The starting design is a 63-residue, three-helix minibinder against an SCP2 domain-containing protein from Caenorhabditis japonica.

Target: MTQLLSPAIFEIMSDEISSGKHKSLEKIKGVVEFRILLNGKQECVWTIDLRNSPGKVFEGKCPAGIKVNSTVTIDDEQFVKLCLGELDPIQGFMSRKFKVQGDIFDDAETEYSAERRAEKCSLINF

Starting design: MEEEEESEEEKRYREVKAKFETKKGRMMIIFVLRYFAYYFDNGDEEEAEETMREMRAFLRENP

Here is the predicted structure of the unmutated complex.
């Protein structure tokens, strides 16, 4: 059974966030959700809640009633490469190595994709 | 008795985790988080671009 590597990343991310030493994170004041794929299928979800300092990291979807500001869908292998500096974020996005959905995407998609998103989400995946 | 050997997947997990536990790995994880948080939030494009500049400089200094 292939083992996911992304959980190790999220555990370390949790340690770094809880330390409070990264003041750059205090300006975010939002929630980021990571959807980790293995062989093209979603295997787990992790939520990064930065609405309050220092922030929280946990496995699972963001609870109902809380707005998710950015949702990242990425394969486990690609997420590891990204965090190792082996995949450039801009090149990864342009090469469709991951998908990101957020407030800007929702606004840009309203006219055309709203009804398509309800029926066929992830139509343009990485 | 023979020692129970770690599987190839367990070795890979441990080795990758060790890379992320370094100072470089921890900083890269935070850069990636900052980038995703800023890049697609309206009004924070400057912060996303600055994050990319910082990350690239950091990688140059920590190959």

The binder's second helix lies along a hydrophobic surface, with Ile29, Leu33 and Phe36 facing target residues such as Met13, Phe34 and Leu82. Its first helix covers the target's N-terminal region and Leu84, while its third rests by the target's Pro89. All structures and changes in binding described here are computed, and none has been measured. Each design mutates the parent sequence, meaning the best binder so far.

## Design 1: position 52

Met52→His changes a third-helix residue that rests against the target's Pro89 and Ile90. Our model suggests that this enhances recognition of the target, and the design becomes the parent sequence. Histidine keeps both contacts and hydrogen-bonds to the target's Asp88. The gain probably comes from a ring that can both cover a nonpolar surface and donate to a carboxylate.

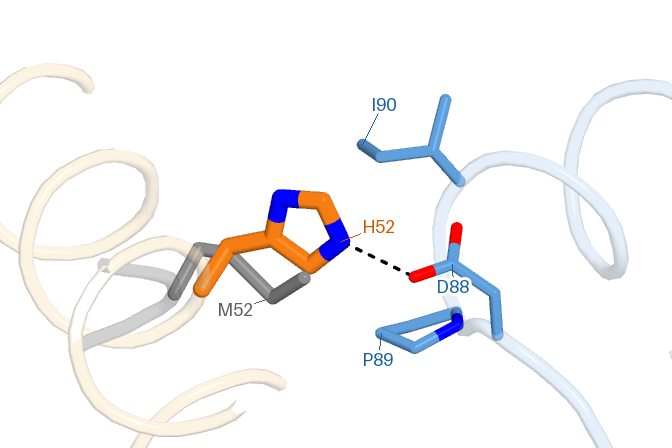
Met52→His beside target Asp88, Pro89 and Ile90, with the old side chain gray, the new one orange and target residues blue. The close-ups each come from a single predicted structure, whose polar contacts are dashed; a bond that most other predictions lack is treated as absent in the text.

## Design 2: positions 9 and 20

Glu9→Pro and Phe20→Tyr both alter the first helix. Glu9 touches the target's Thr2 and hydrogen-bonds to its Gln3 backbone, while Phe20 sits among target Ile9, Val80, Cys83 and Leu84.

The predicted interface is worse than that of the parent sequence, which stays. Pro9 only grazes the target's Met1, whereas Tyr20 adds target Ile12 and a hydrogen bond to the Val80 backbone. Losing the glutamate's hold or burying a hydroxyl could each be responsible.

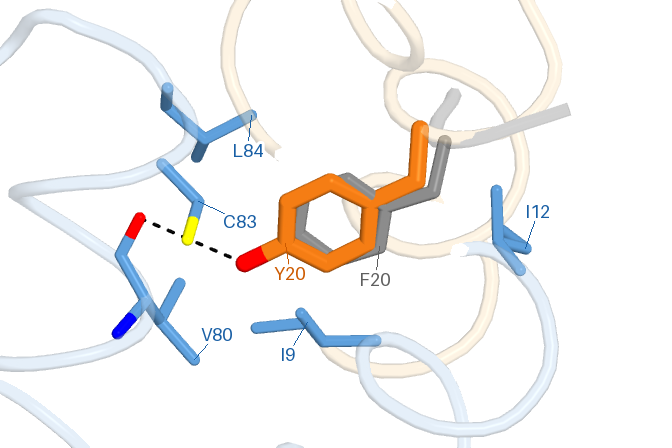
Phe20→Tyr with target Ile9, Ile12, Val80, Cys83 and Leu84.

## Design 3: position 52

His52→Tyr replaces the ring that bonds to the target's Asp88 and covers its Pro89 and Ile90. This binder is predicted to stick about as well as the parent sequence, so histidine stays. Tyrosine makes the same contacts, suggesting that either hydrogen-bonding ring serves.

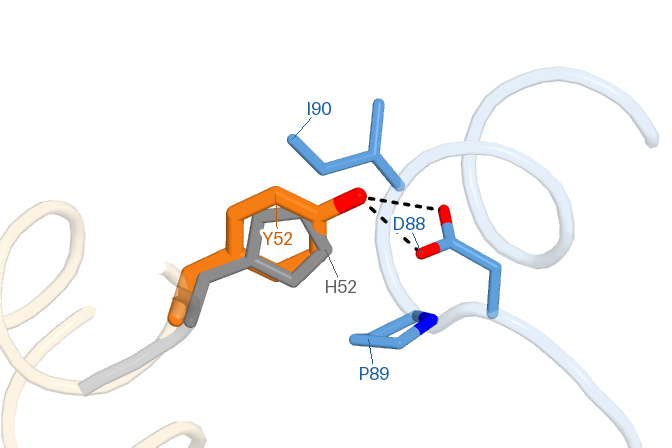
His52→Tyr with target Asp88, Pro89 and Ile90.

## Design 4: positions 20 and 35

Phe20→Leu shrinks the side chain facing target Ile9, Val80, Cys83 and Leu84. Tyr35→Trp enlarges a second-helix ring lying against target Pro89 and Ile90.

Together they make for a better predicted binder, and both are carried forward. Leu20 gives up only Val80, while Trp35 also reaches the target's Phe98 and the binder's Met28 meets target Cys83. The indole may cover more hydrophobic surface, though either mutation could supply the gain.

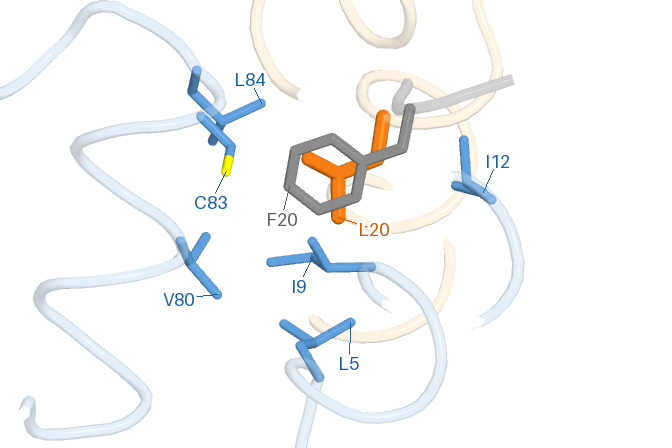
Phe20→Leu with target Ile9, Val80, Cys83, Leu84 and nearby residues.

## Design 5: positions 29 and 33

Ile29→His and Leu33→Met change the middle of the second helix. Ile29 contacts target Ile9, Ile12, Met13 and Cys83, and Leu33 contacts target Met13, Phe34 and Ile48.

When the pair is modeled, the complex is greatly destabilized, and neither is kept. His29 has the same neighbors, while Met33 trades Phe34 for target Ile17, Leu25 and Leu50. A polar imidazole in such oily surroundings is a plausible cause, although methionine may contribute.

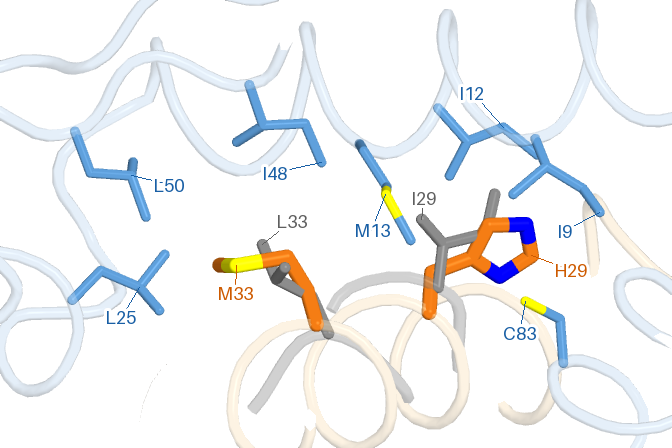
Ile29→His and Leu33→Met with target Ile9, Ile12, Met13, Leu25, Ile48, Leu50 and Cys83.

## Design 6: positions 20 and 36

Leu20→Phe restores the original ring beside target Ile9, Cys83 and Leu84. Phe36→Leu alters a second-helix residue surrounded by target Phe34, Val72, Leu82, Phe98 and Val100, with a backbone hydrogen bond to Ser70.

The model suggests that these mutations hinder recognition, so the parent sequence stands. Phe20 regains target Val80, but Leu36 loses Leu82, Val100 and the hydrogen bond. Leucine may suit position 20 better, or fit position 36 poorly; this pair cannot tell us which.

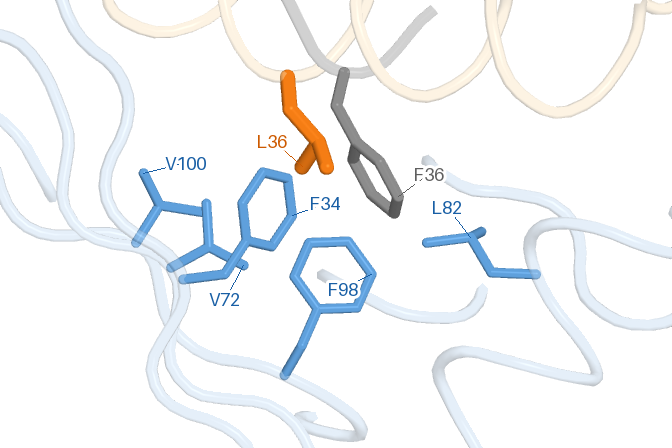
Phe36→Leu with target Phe34, Val72, Leu82, Phe98 and Val100.

## Design 7: positions 29 and 55

Ile29→Phe puts a ring among target Ile9, Ile12, Met13 and Cys83, and Met55→Ala trims a third-helix residue touching target Pro89. The computed interface is worse than that of the parent sequence, and both are dropped.

Phe29 loses Ile9, Ala55 makes no lasting contact, and the binder's His52 also loses Pro89. Position 29 may fit rings poorly, whether polar or not, but the reduced cover over Pro89 could also explain the result.

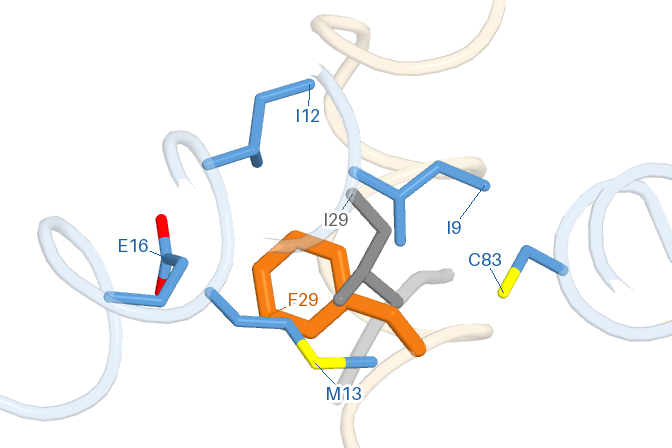
Ile29→Phe with target Ile9, Ile12, Met13, Glu16 and Cys83.

## Design 8: positions 19 and 41

Lys19→Arg changes a first-helix residue that only brushes the target's Leu84. Asp41→Ser changes one in the loop after the second helix, with no consistent target contact.

This binder is predicted to stick better, and it becomes the parent sequence. Arg19 lies against Leu84 and forms a salt bridge with the target's Glu86. Ser41 lightly touches target Ser70 and Ile104, and the binder's Asn42 now meets Ile104. The salt bridge is an appealing explanation, but removing the loop's charge may help too.

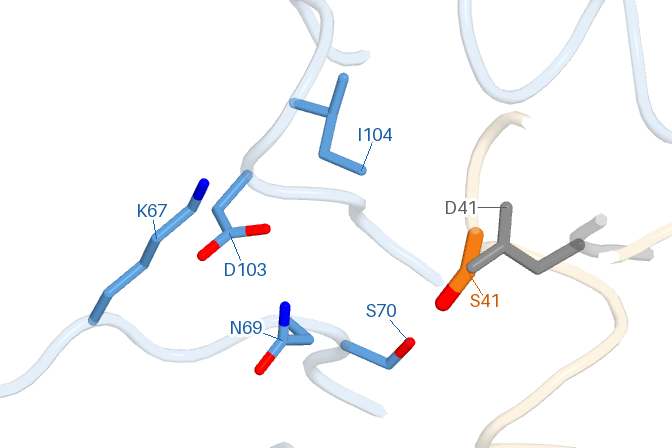
Asp41→Ser with target Ser70, Ile104 and nearby residues.

## Design 9: positions 32 and 42

Val32→Thr adds a hydroxyl on the second helix, next to target Leu82 and Cys83. Asn42→Ala shortens the loop residue touching target Ile104.

The pair makes for an essentially unchanged predicted binder and is not adopted. Thr32 keeps both contacts, probably because it is shaped like valine. Ala42 leaves Ile104 and grazes target Ile28, with no evident cost.

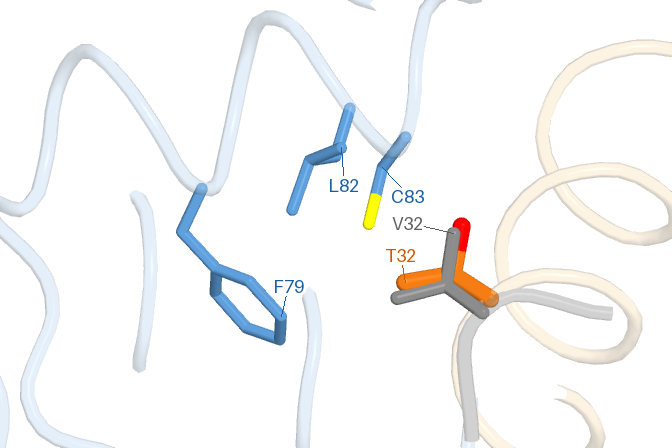
Val32→Thr with target Phe79, Leu82 and Cys83.

## Design 10: positions 16 and 52

Val16→Pro changes a first-helix residue touching target Leu5, and His52→Val replaces the ring beside target Asp88, Pro89 and Ile90. When these are modeled, the complex is strongly destabilized, and the parent sequence remains.

Pro16 still touches Leu5, but proline lacks the backbone NH that a helix needs and may distort it. Val52 retains only Ile90, giving up the hydrogen bond to Asp88.

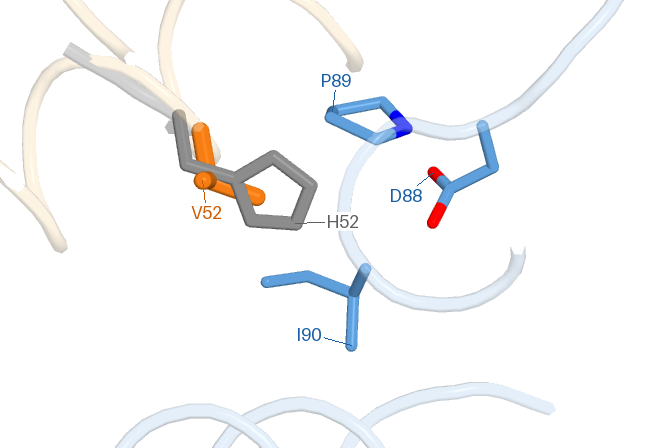
His52→Val with target Asp88, Pro89 and Ile90.

## Design 11: positions 42 and 52

Asn42→Met alters the loop contact with target Ile104, and His52→Val again replaces the partner of target Asp88. Our model suggests that recognition suffers, so neither is carried forward.

Met42 finds no stable contact, and Val52 again touches only target Ile90. The binder's Arg56 forms a salt bridge with Asp88, apparently without making up the loss. Since alanine seems tolerated at position 42, valine is the likelier cause. The steeper drop in design 10 hints that proline adds its own cost.

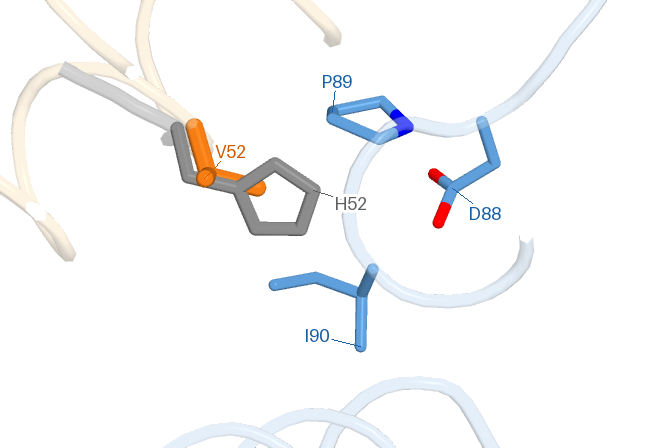
His52→Val in design 11, with target Asp88, Pro89 and Ile90.

## Design 12: positions 36 and 42

Phe36→Ile removes the ring enclosed by target Phe34, Val72, Leu82, Phe98 and Val100, while Asn42→Ala trims the residue beside target Ile104. The predicted interface roughly equals that of the parent sequence, which is retained.

Ile36 keeps only Phe34 and Val72, and Ala42 skims target Ile28. The binder's Arg34 and Tyr38 gain hydrogen bonds to target Ser24, but these also appear in design 6, so the contacts do not clearly explain the tolerance.

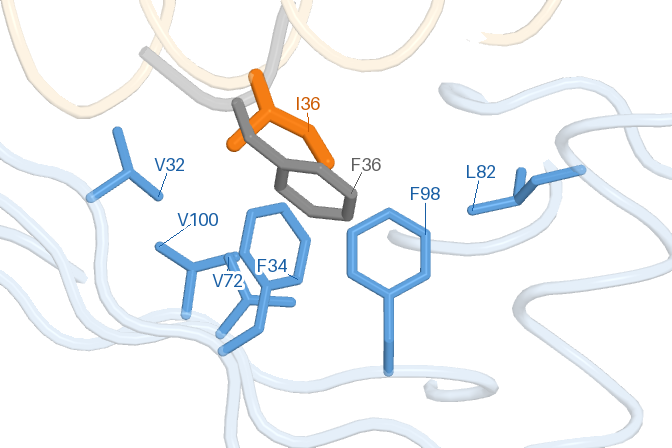
Phe36→Ile with target Phe34, Val72, Leu82, Phe98 and Val100.

## Design 13: position 20

Leu20→Glu places a charge among the target's Ile9, Cys83 and Leu84. This binder is predicted to stick far worse than the parent sequence and is discarded. Glu20 loses Cys83 and gains no salt bridge. Its carboxylate probably pays heavily for shedding water in a hydrophobic patch.

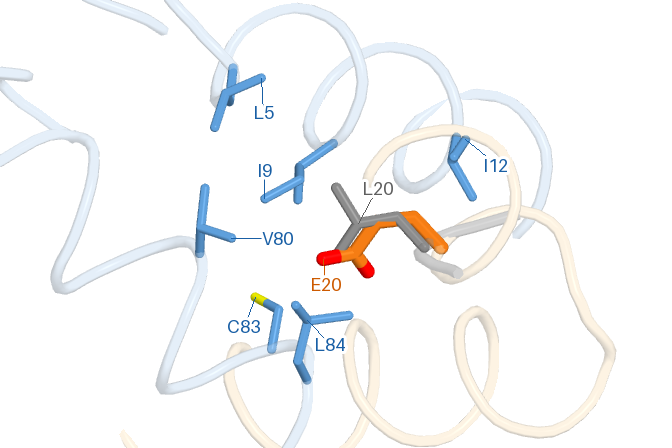
Leu20→Glu with target Ile9, Cys83, Leu84 and nearby residues.

## Design 14: position 36

Phe36→Ile now appears alone, in the hollow lined by target Phe34, Val72, Leu82, Phe98 and Val100. It makes for a binder of about the same predicted strength, and phenylalanine stays.

Ile36 again touches only Phe34 and Val72, while the binder's Ser41 gains a hydrogen bond to target Ser70. A ring appears dispensable here, so the loss in design 6 may come from Phe20 or from leucine's particular shape.

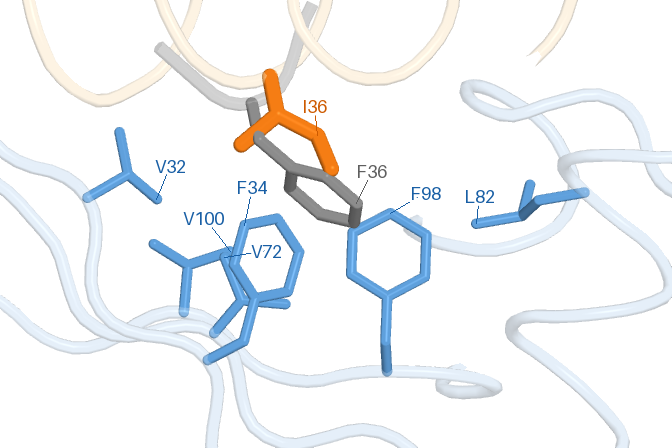
Phe36→Ile alone, with target Phe34, Val72, Leu82, Phe98 and Val100.

## Design 15: position 41

Ser41→Val changes a loop residue in light contact with target Ser70 and Ile104. When it is modeled, the complex is essentially unaffected, and serine stays. Val41 touches the target's Gly30 and Asn69 instead, suggesting that this edge position accepts small, uncharged side chains with or without a hydroxyl.

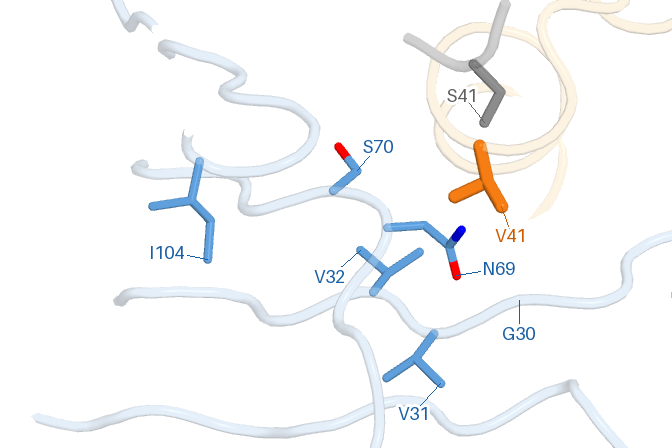
Ser41→Val with target Gly30, Asn69, Ser70 and Ile104.

## Design 16: position 39

Tyr39→Met alters the end of the second helix. Tyrosine contacts target Ile90, Ala114 and Arg117 and hydrogen-bonds to the backbone of target Ala114 and Ala118.

The model suggests little effect on recognition, so the parent sequence is kept. Met39 loses Ile90 and those hydrogen bonds but lies along Ala114, Arg117 and Ala118, preserving a backbone hydrogen bond to Arg117. Nonpolar contact may be enough here.

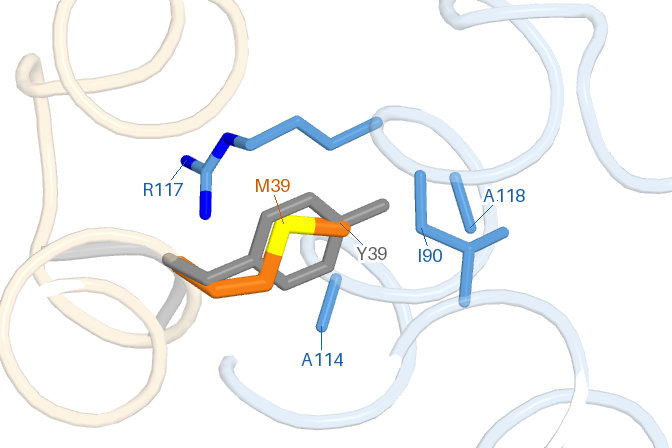
Tyr39→Met with target Ile90, Ala114, Arg117 and Ala118.

## What the predictions favor

The best binder overall is design 8, predicted to be far better than the start, with a confidently modeled interface. It carries Lys19→Arg, Phe20→Leu, Tyr35→Trp, Asp41→Ser and Met52→His.

Final design: MEEEEESEEEKRYREVKARLETKKGRMMIIFVLRWFAYYFSNGDEEEAEETHREMRAFLRENP

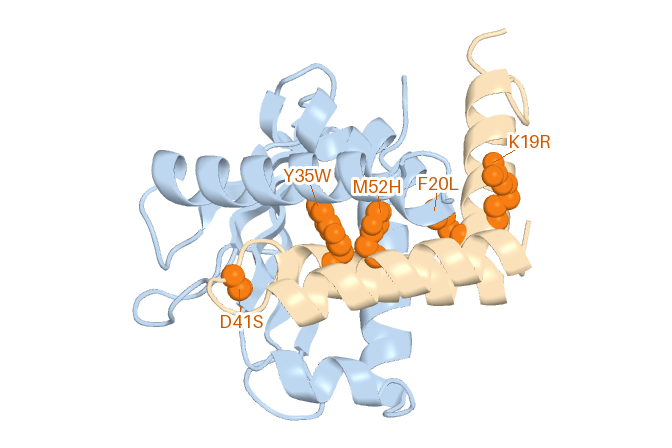
The final complex, with the target pale blue, the binder pale orange and side chains that differ from the start as orange spheres.

The predictions favor a hydrophobic center, with binder Leu20, Ile29 and Leu33 covering target Ile9, Met13, Phe34 and Cys83. Binder position 36 takes phenylalanine or isoleucine, and the best design has tryptophan at 35, reaching target Phe98. At the rim, position 52 favors histidine or tyrosine, able to bond to target Asp88 while covering Pro89, and arginine at 19 pairs with target Glu86. Binder positions 32, 39, 41 and 42 tolerate the replacements Thr, Met, Val and Ala, respectively.

The clearest thing to avoid is a negative charge at binder position 20. Rings at 29, valine at 52 and proline in the first helix are also suspect, although each appears only alongside another mutation.